The target was tRNA(adenine(34)) deaminase from Mesoplasma.

Target sequence: MEDKYYERLMELIKIPLANNDIPVSALIVDKNGNIIAEGYNDRVKNNTISGHAEINAINQALKDNTKLNDCVIYTTLEPCGMCYSAIRQAKIKSVDYILNNDKNDVTRSFALHDNYLSLNKNTTKEQEEEYQTILSEFFNQNIR

Starting binder sequence: QKLSRRSRRRMDRRALRLARDFLRHGLISERTFEEIRDLVYYSDDSDEVEDVLDKMQMYWGIL

Here is the predicted structure of the unmutated complex.
Amino acid sequence: MEDKYYERLMELIKIPLANNDIPVSALIVDKNGNIIAEGYNDRVKNNTISGHAEINAINQALKDNTKLNDCVIYTTLEPCGMCYSAIRQAKIKSVDYILNNDKNDVTRSFALHDNYLSLNKNTTKEQEEEYQTILSEFFNQNIR
Amino acid sequence: QKLSRRSRRRMDRRALRLARDFLRHGLISERTFEEIRDLVYYSDDSDEVEDVLDKMQMYWGIL
Repeated sequence: MEDKYYERLMELIKIPLANNDIPVSALIVDKNGNIIAEGYNDRVKNNTISGHAEINAINQALKDNTKLNDCVIYTTLEPCGMCYSAIRQAKIKSVDYILNNDKNDVTRSFALHDNYLSLNKNTTKEQEEEYQTILSEFFNQNIR
Repeated sequence: QKLSRRSRRRMDRRALRLARDFLRHGLISERTFEEIRDLVYYSDDSDEVEDVLDKMQMYWGIL
């Protein structure tokens, strides 16, 4: 993933970490490479089903835009099925993510037959390992 | 708080199954899995097991 997007995603996950929320963040990037919206997971903090990074970023972007055609959403974790559907409704054509969410078979089932929305694992080995460590450390500390 | 033997066994199975799922997906370490497994097998306090299960269920549902 391009360093400026990766670095901003890693900065944003500090917020959910402070709230015992899963450390997931998202950016919406326009066709010129500008970050136009940001989101982080606040599902636990606000007790809202929709409190996912992707949905929060989309809602922020839509304040100034009707649709997000030609935008890319960058996420730390592969989006769940709820977020996949939200991304599609916003007309975003591409998701770039760092880490696979292998438990999420709903998203992968949707993507298999989708000629519009592309899911792309876009990470270096170092970026993926760094984020995997952050995610697993979160669960190791917060489950026990 | 005391659970029936049947209710405690059901809770233990759910906790172990979910802990294994977290381990399989690389979301927790082997050490954390072993700590949860030991809690399930040896804790006399059903509330401890329930608390761990509730946290895992919440996070699993969010992922």

All structures and outcomes described here were computed, and none was measured experimentally.

## Round 1: I62V and L63T

Both swaps shortened side chains at the binder's C-terminus. I62, in helix 3, had lain against target I22 and R43, and the terminal L63 against target I22, K103 and F139. The pair ranked worse than the starting design, which remained the reference. V62 kept the same partners. T63 traded side-chain contact with target K103 for L77, and its backbone hydrogen-bonded to target N101 and K103. Reduced nonpolar surface may have outweighed those bonds, although neither swap could be blamed alone.

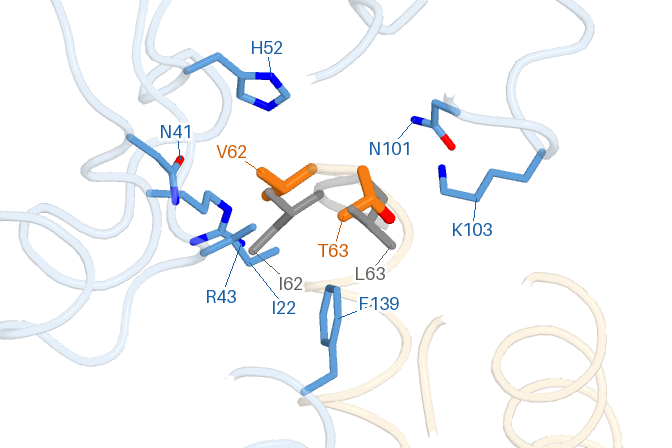
L63T and I62V near target I22, R43, N101, K103 and F139, with old side chains in gray, new ones in orange and target residues in blue. Here and below, any dashes link polar atoms that lie close in one sampled model; the text goes by what most predictions agree on, which may be fewer bonds.

## Round 2: L27I and Y59F

Binder L27, in the loop after helix 1, had touched target L135 and F139. Y59, in helix 3, had nestled among target I22, F138, F139, N142 and I143 and hydrogen-bonded to the backbone of target N20. The variant ranked far worse. I27 no longer reached L135, and F59 kept the ring contacts but lacked the hydroxyl for the N20 bond. Either loss could have contributed.

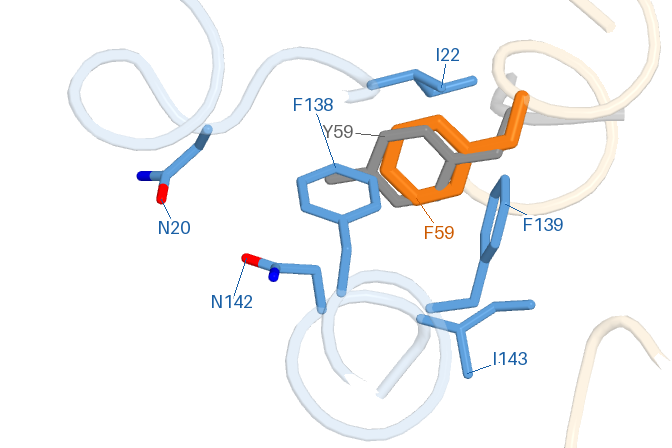
Y59F among target N20, I22, F138, F139, N142 and I143.

## Round 3: I28A

The binder's loop residue I28 had rested against target F139. Trimming it to alanine left the ranking about the same, and the reference was kept. A28 only grazed target N140 and I143, but binder T32 and I36 now met I143, and binder S29 gained a hydrogen bond to N140. These neighbors may have compensated.

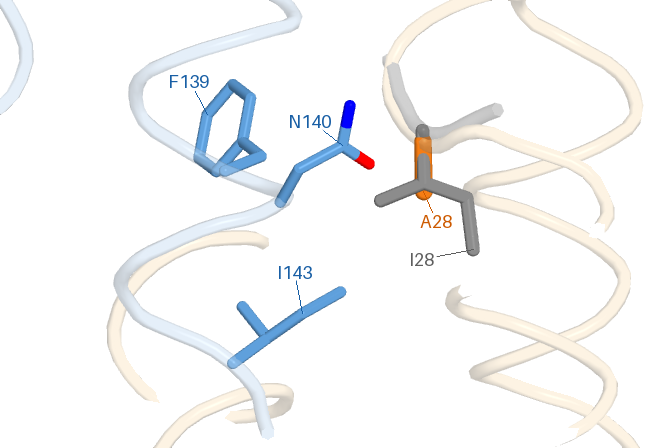
I28A beside target F139, N140 and I143.

## Round 4: K55E

This swap reversed the charge of binder K55, a helix 3 residue that had leaned on target I143. It was computed to be unfavorable. E55 made only marginal contact with target N142 and I143, and binder L63 lost touch with target K103. Lysine's longer hydrocarbon stem probably covered I143 better than glutamate could.

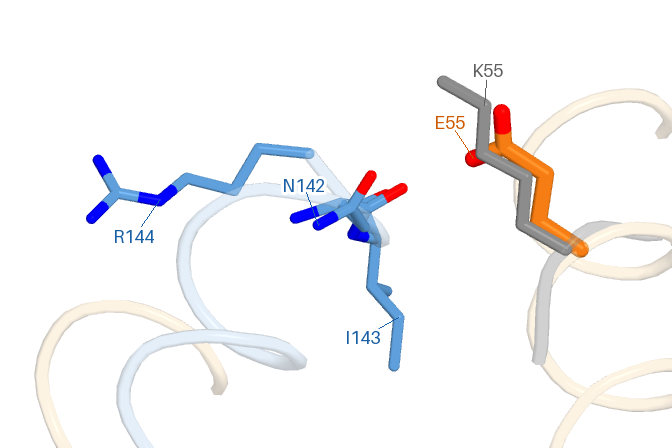
K55E near target N142, I143 and R144.

## Round 5: F22Y

A hydroxyl was added to binder F22, in helix 1, whose ring had contacted target F139 and I143. The effect was computed to be neutral, and the swap was not adopted. Y22 retained both partners, while binder I28 and I36 also reached I143. The ring appeared to do the work, with the hydroxyl merely tolerated.

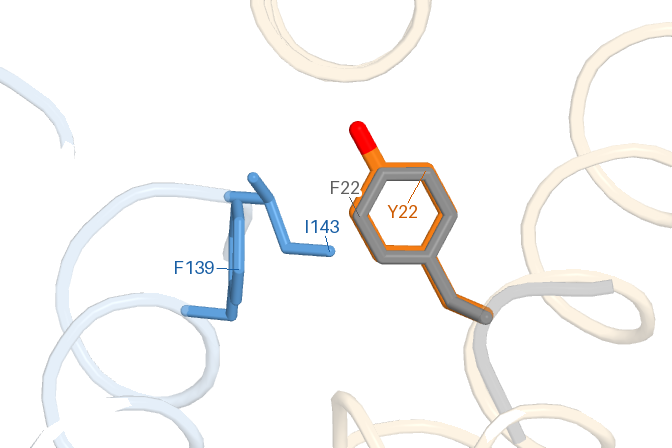
F22Y against target F139 and I143.

## Round 6: L63V

Binder L63, which had touched target I22, K103 and F139, was shortened to valine. The design ranked worse. V63 stayed against K103 and F139 and formed backbone hydrogen bonds to target N101 and K103, but it lost I22. Since valine is also nonpolar, leucine's reach or shape probably mattered as well as its hydrophobicity.

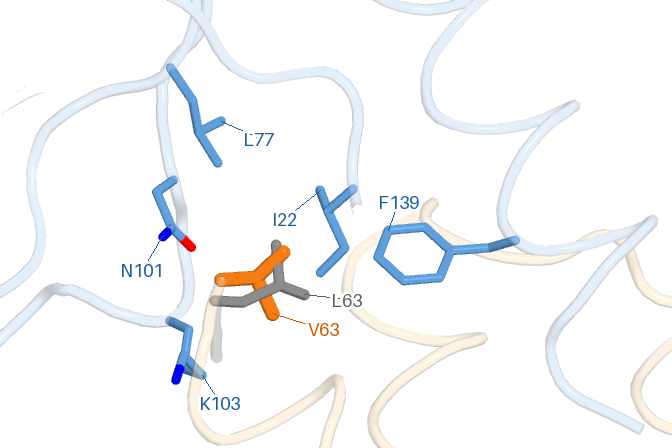
L63V near target I22, L77, N101, K103 and F139.

## Round 7: Y59L

Leucine replaced binder Y59, which had bonded to the target N20 backbone from within the site lined by I22, F138, F139, N142 and I143. The result was computed to be strongly unfavorable. L59 lost both the N20 bond and the N142 contact, and binder G26 lost its backbone bond to target Q132. A new bond from binder K55 to the N142 backbone did not make up the difference. The site seemed to need tyrosine's long ring, its polar tip, or both.

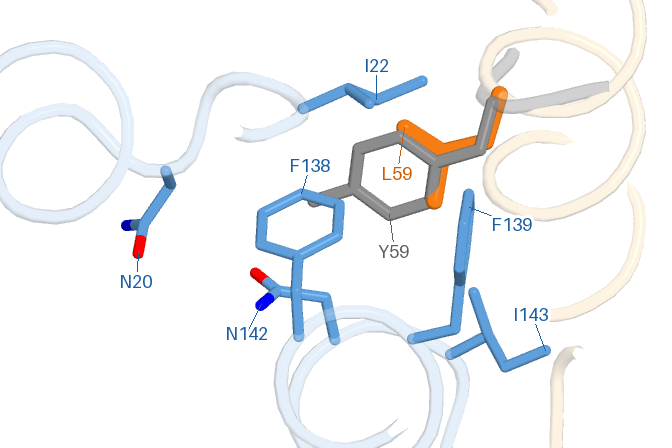
Y59L among target N20, I22, F138, F139, N142 and I143.

## Round 8: L27Y and Y59F

Binder L27, against target L135 and F139, became tyrosine, while binder Y59 gave up the hydroxyl that had bonded to target N20. This combination ranked worse, though by less than the pair in round 2. Y27 kept both of leucine's partners and added a hydrogen bond to target N101, and F59 again held only the ring contacts. The milder decline suggested that tyrosine suited position 27 better than isoleucine did, at least alongside F59. Every replacement of Y59 had removed the N20 bond, making that loss a plausible shared cost.

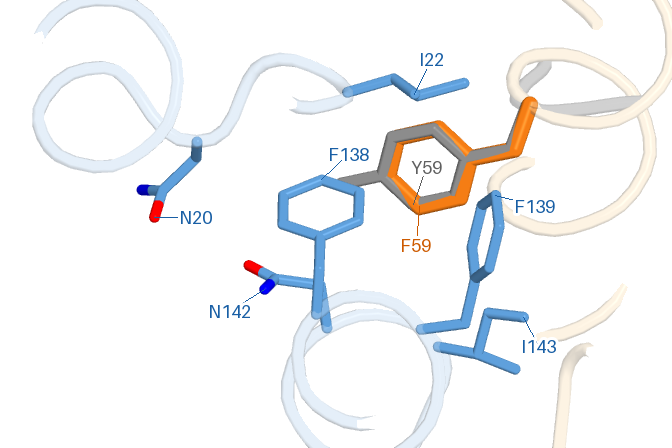
Y59F with target N20, I22, F138, F139, N142 and I143.

## Round 9: L63A

Binder L63 was cut back to alanine, removing most of the side chain that had met target I22, K103 and F139. The variant ranked far worse. A63 lost those contacts and merely brushed target L77 and N101. The drop was larger than with valine, consistent with a need for nonpolar bulk here.

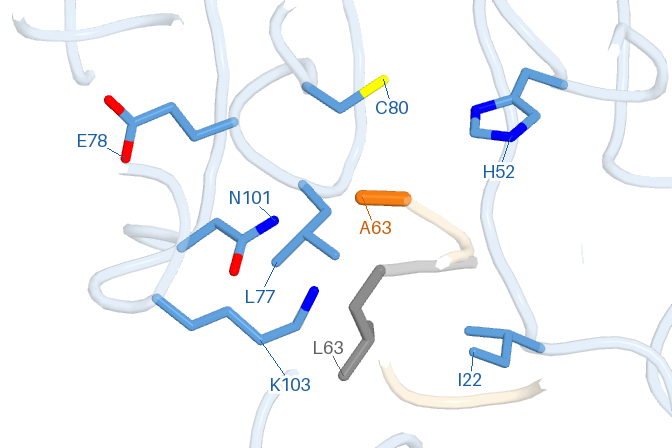
L63A near target I22, H52, L77, N101 and K103.

## Round 10: F22A and I62M

Binder F22 had covered target F139 and I143, and binder I62 had adjoined target I22 and R43. Together the swaps were computed to be highly unfavorable. M62 kept isoleucine's partners, whereas A22 had no stable contact with the target, and binder L63 slipped off target K103. Removal of the ring was the likelier cause, but it was not tested alone.

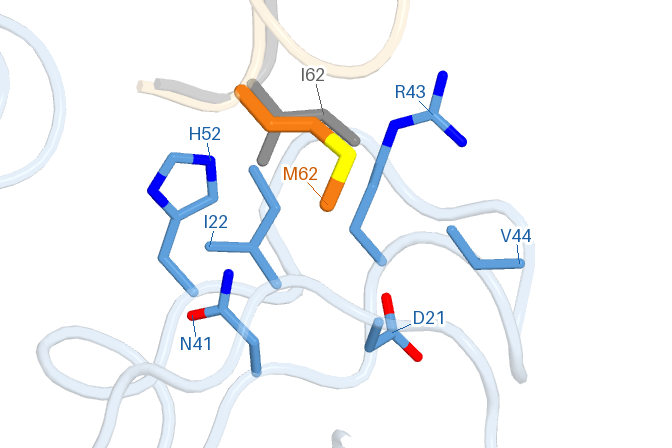
I62M near target D21, I22, N41, R43, V44 and H52.

## Round 11: M56D

Aspartate replaced binder M56, a helix 3 residue that had sat against target I143. The design ranked far worse. No reliable binding arrangement was predicted, so new contacts could not be assigned. A short, charged side chain probably fitted this nonpolar spot poorly, and it may also have destabilized the helix.

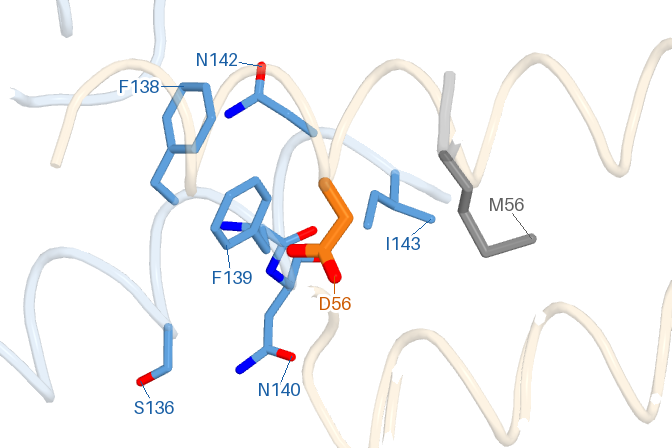
M56D laid onto the earlier design's pose, near target F139, N142 and I143.

## Round 12: M58L and G61D

In the binder's helix 3, M58 had touched target V44, and G61 had made no consistent target contact. The pair ranked better and became the new reference. L58 only skimmed target R43 and V44, and D61 lay at the fringe of target K103. Binder I28 and I36 gained contact with target I143, while binder L63 lost K103. These shifts did not clearly explain the gain. Replacing flexible glycine may have steadied the helix, or aspartate may have been attracted to K103, but the swaps were not separated here.

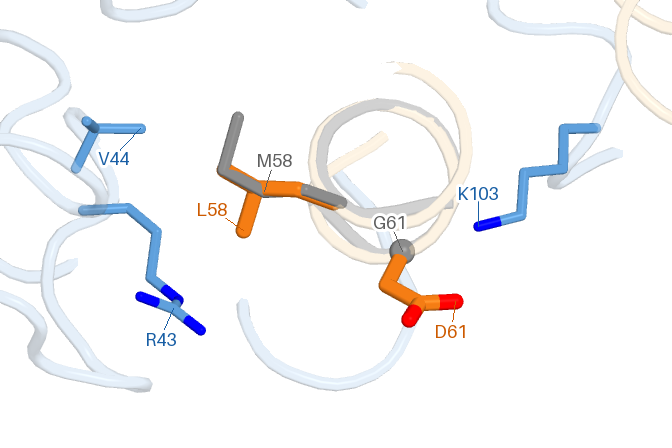
M58L and G61D near target R43, V44 and K103.

## Round 13: I62D

Binder I62, lying against target I22 and R43, was exchanged for aspartate. The swap was computed to be favorable and was carried forward into the reference. D62 kept both contacts and added hydrogen bonds to target N41 and H52, engaging H52 through its backbone as well. The site apparently offered polar partners that isoleucine, valine and methionine side chains could not use. Those bonds seemed to outweigh any repulsion from the nearby, like-charged target D21.

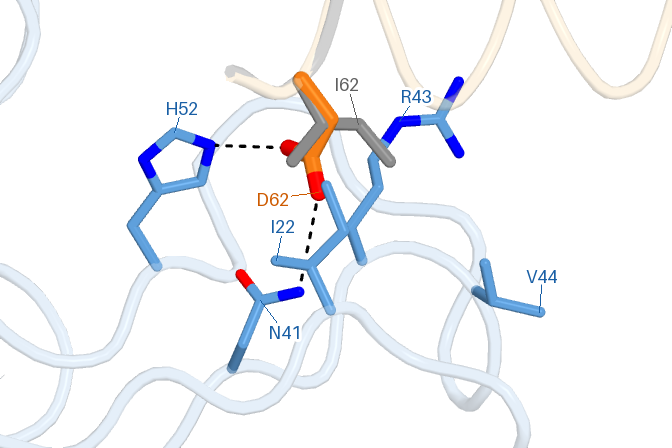
I62D among target I22, N41, R43, V44 and H52.

## Round 14: H25F and L58M

Binder H25, in helix 1, had rested on target D102 and K103, while binder L58 had been just within reach of target R43 and V44. The variant ranked level with the reference and was set aside. F25 kept histidine's partners, and M58 made fuller contact with R43 and V44. Restoring methionine carried no evident cost, which pointed tentatively to G61D as the useful swap in round 12.

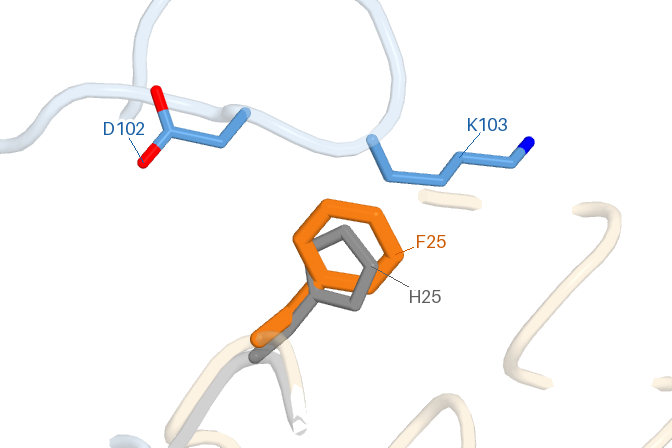
H25F beside target D102 and K103.

## Round 15: H25F

The swap of binder H25, next to target D102 and K103, was made on its own. The ranking was essentially unchanged. F25 touched the same residues, suggesting that either ring served and that round 14 had not concealed large opposing effects.

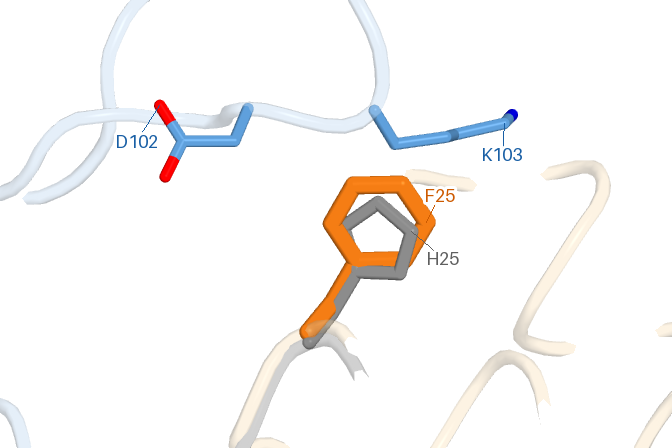
H25F against target D102 and K103.

## Round 16: K2N and H25F

Binder K2, near the N-terminus, had formed no lasting target contact. Its swap was combined with that of binder H25, the neighbor of target D102 and K103. The pair was computed to be neutral, and the reference stood. N2 also stayed clear of the target and F25 behaved as before, so position 2 appeared to contribute little.

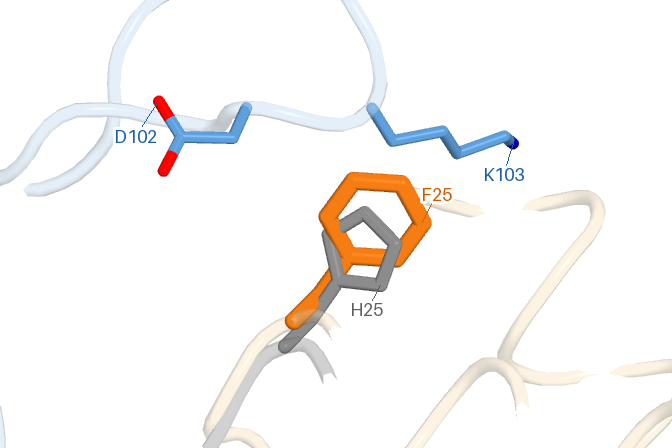
H25F with target D102 and K103.

## Round 17: L27E and I36L

In the current reference, binder L27 had touched target F139, and binder I36, in helix 2, had touched target I143. The double swap ranked worse. Both new residues kept those partners, and binder K55 gained a hydrogen bond to the target N142 backbone, so the contacts alone did not explain the decline. Placing a charge against the F139 ring was a plausible cost, though I36L could not be ruled out.

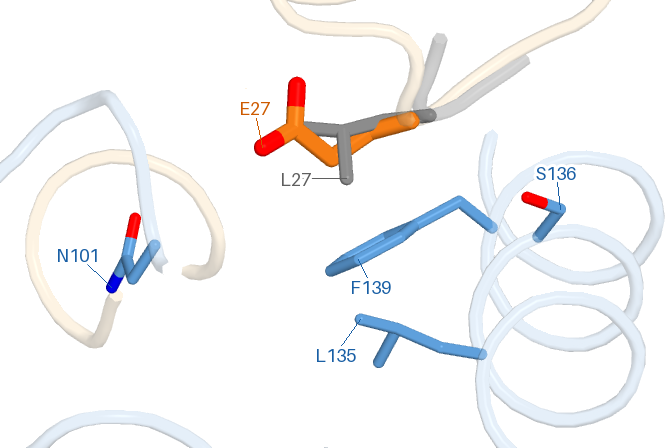
L27E near target N101, L135, S136 and F139.

## Round 18: D62V and L63M

Binder D62 had hydrogen-bonded to target N41 and H52 while touching I22 and R43. Binder L63 had contacted target I22 and F139, with a backbone bond to N101. Replacing both was computed to be unfavorable. V62 retained I22 and R43 but lost the hydrogen bonds, and M63 kept F139 and N101 but lost I22. Binder I28 also parted from target I143. Undoing the polar contacts gained in round 13 probably accounted for some of the decline.

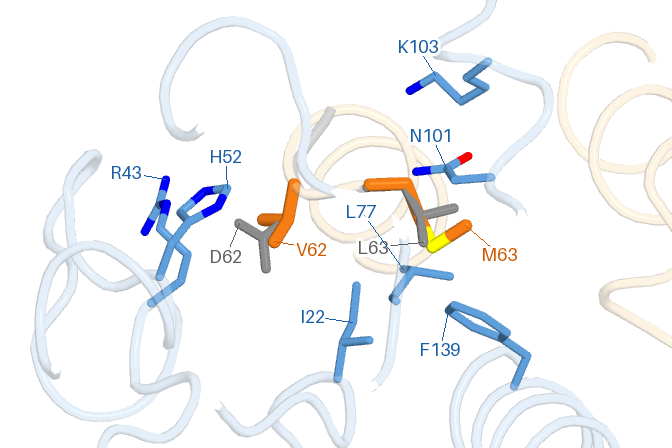
L63M and D62V near target I22, R43, H52, N101 and F139.

## Round 19: R17S

Binder R17, in helix 1, had made no persistent contact with the target. Serine in its place ranked about the same and was not retained. S17 likewise touched no target residue, which probably explained the indifference.

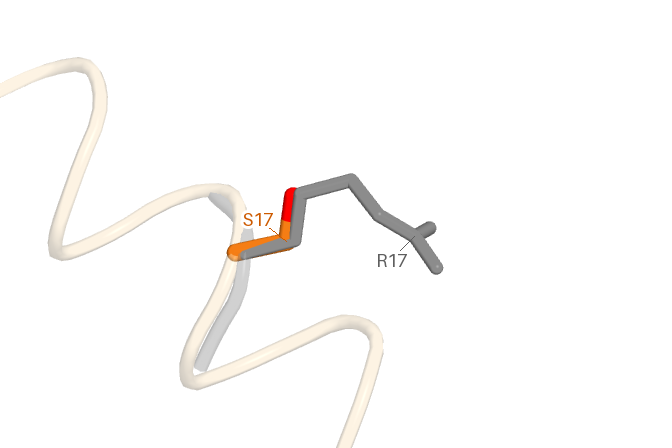
R17S, with no target residue close enough to be drawn.

## The best design

The design from round 13, carrying M58L, G61D and I62D, was the best overall. It ranked far better than the start, and its interface was predicted with confidence.

Final binder sequence: QKLSRRSRRRMDRRALRLARDFLRHGLISERTFEEIRDLVYYSDDSDEVEDVLDKMQLYWDDL

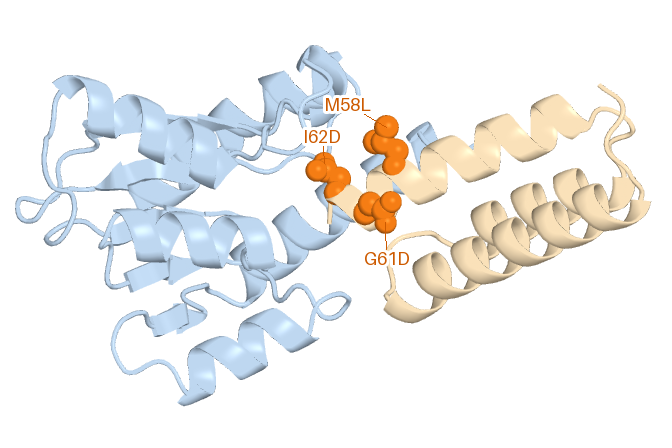
The final complex, with the target in pale blue, the binder in pale orange and side chains that differ from the start as orange spheres.

## What the predictions favored

The predictions favored nonpolar coverage of target I22, F139 and I143, flanked by well-placed hydrogen bonds. On the binder, this meant tyrosine at 59, with its hydroxyl reaching the target N20 backbone, and leucine at 63 against target I22 and F139. Methionine at 56 and, less certainly, an aromatic ring at 22 and an uncharged residue at 27 completed the cover. Aspartate at 62, bonding to target N41 and H52, was the only swap computed to be favorable on its own. Aspartate at 61 probably helped too.

The final model also held hydrogen bonds from binder G26 to target S136, S29 and T32 to target N140, and W60 to target K103, plus a salt bridge from binder E35 to target R144. None of these binder residues was varied. Binder positions 2, 17, 25, 28 and 58 tolerated the alternatives tried.

The predictions argued against shrinking binder residues 59 or 63, and probably 22, against removing the Y59 hydroxyl, and against returning 62 to a nonpolar residue. An acidic side chain was favored where the target offered it hydrogen-bond partners, but disfavored at binder positions 55, 56 and possibly 27, which faced the target's nonpolar I143 and F139.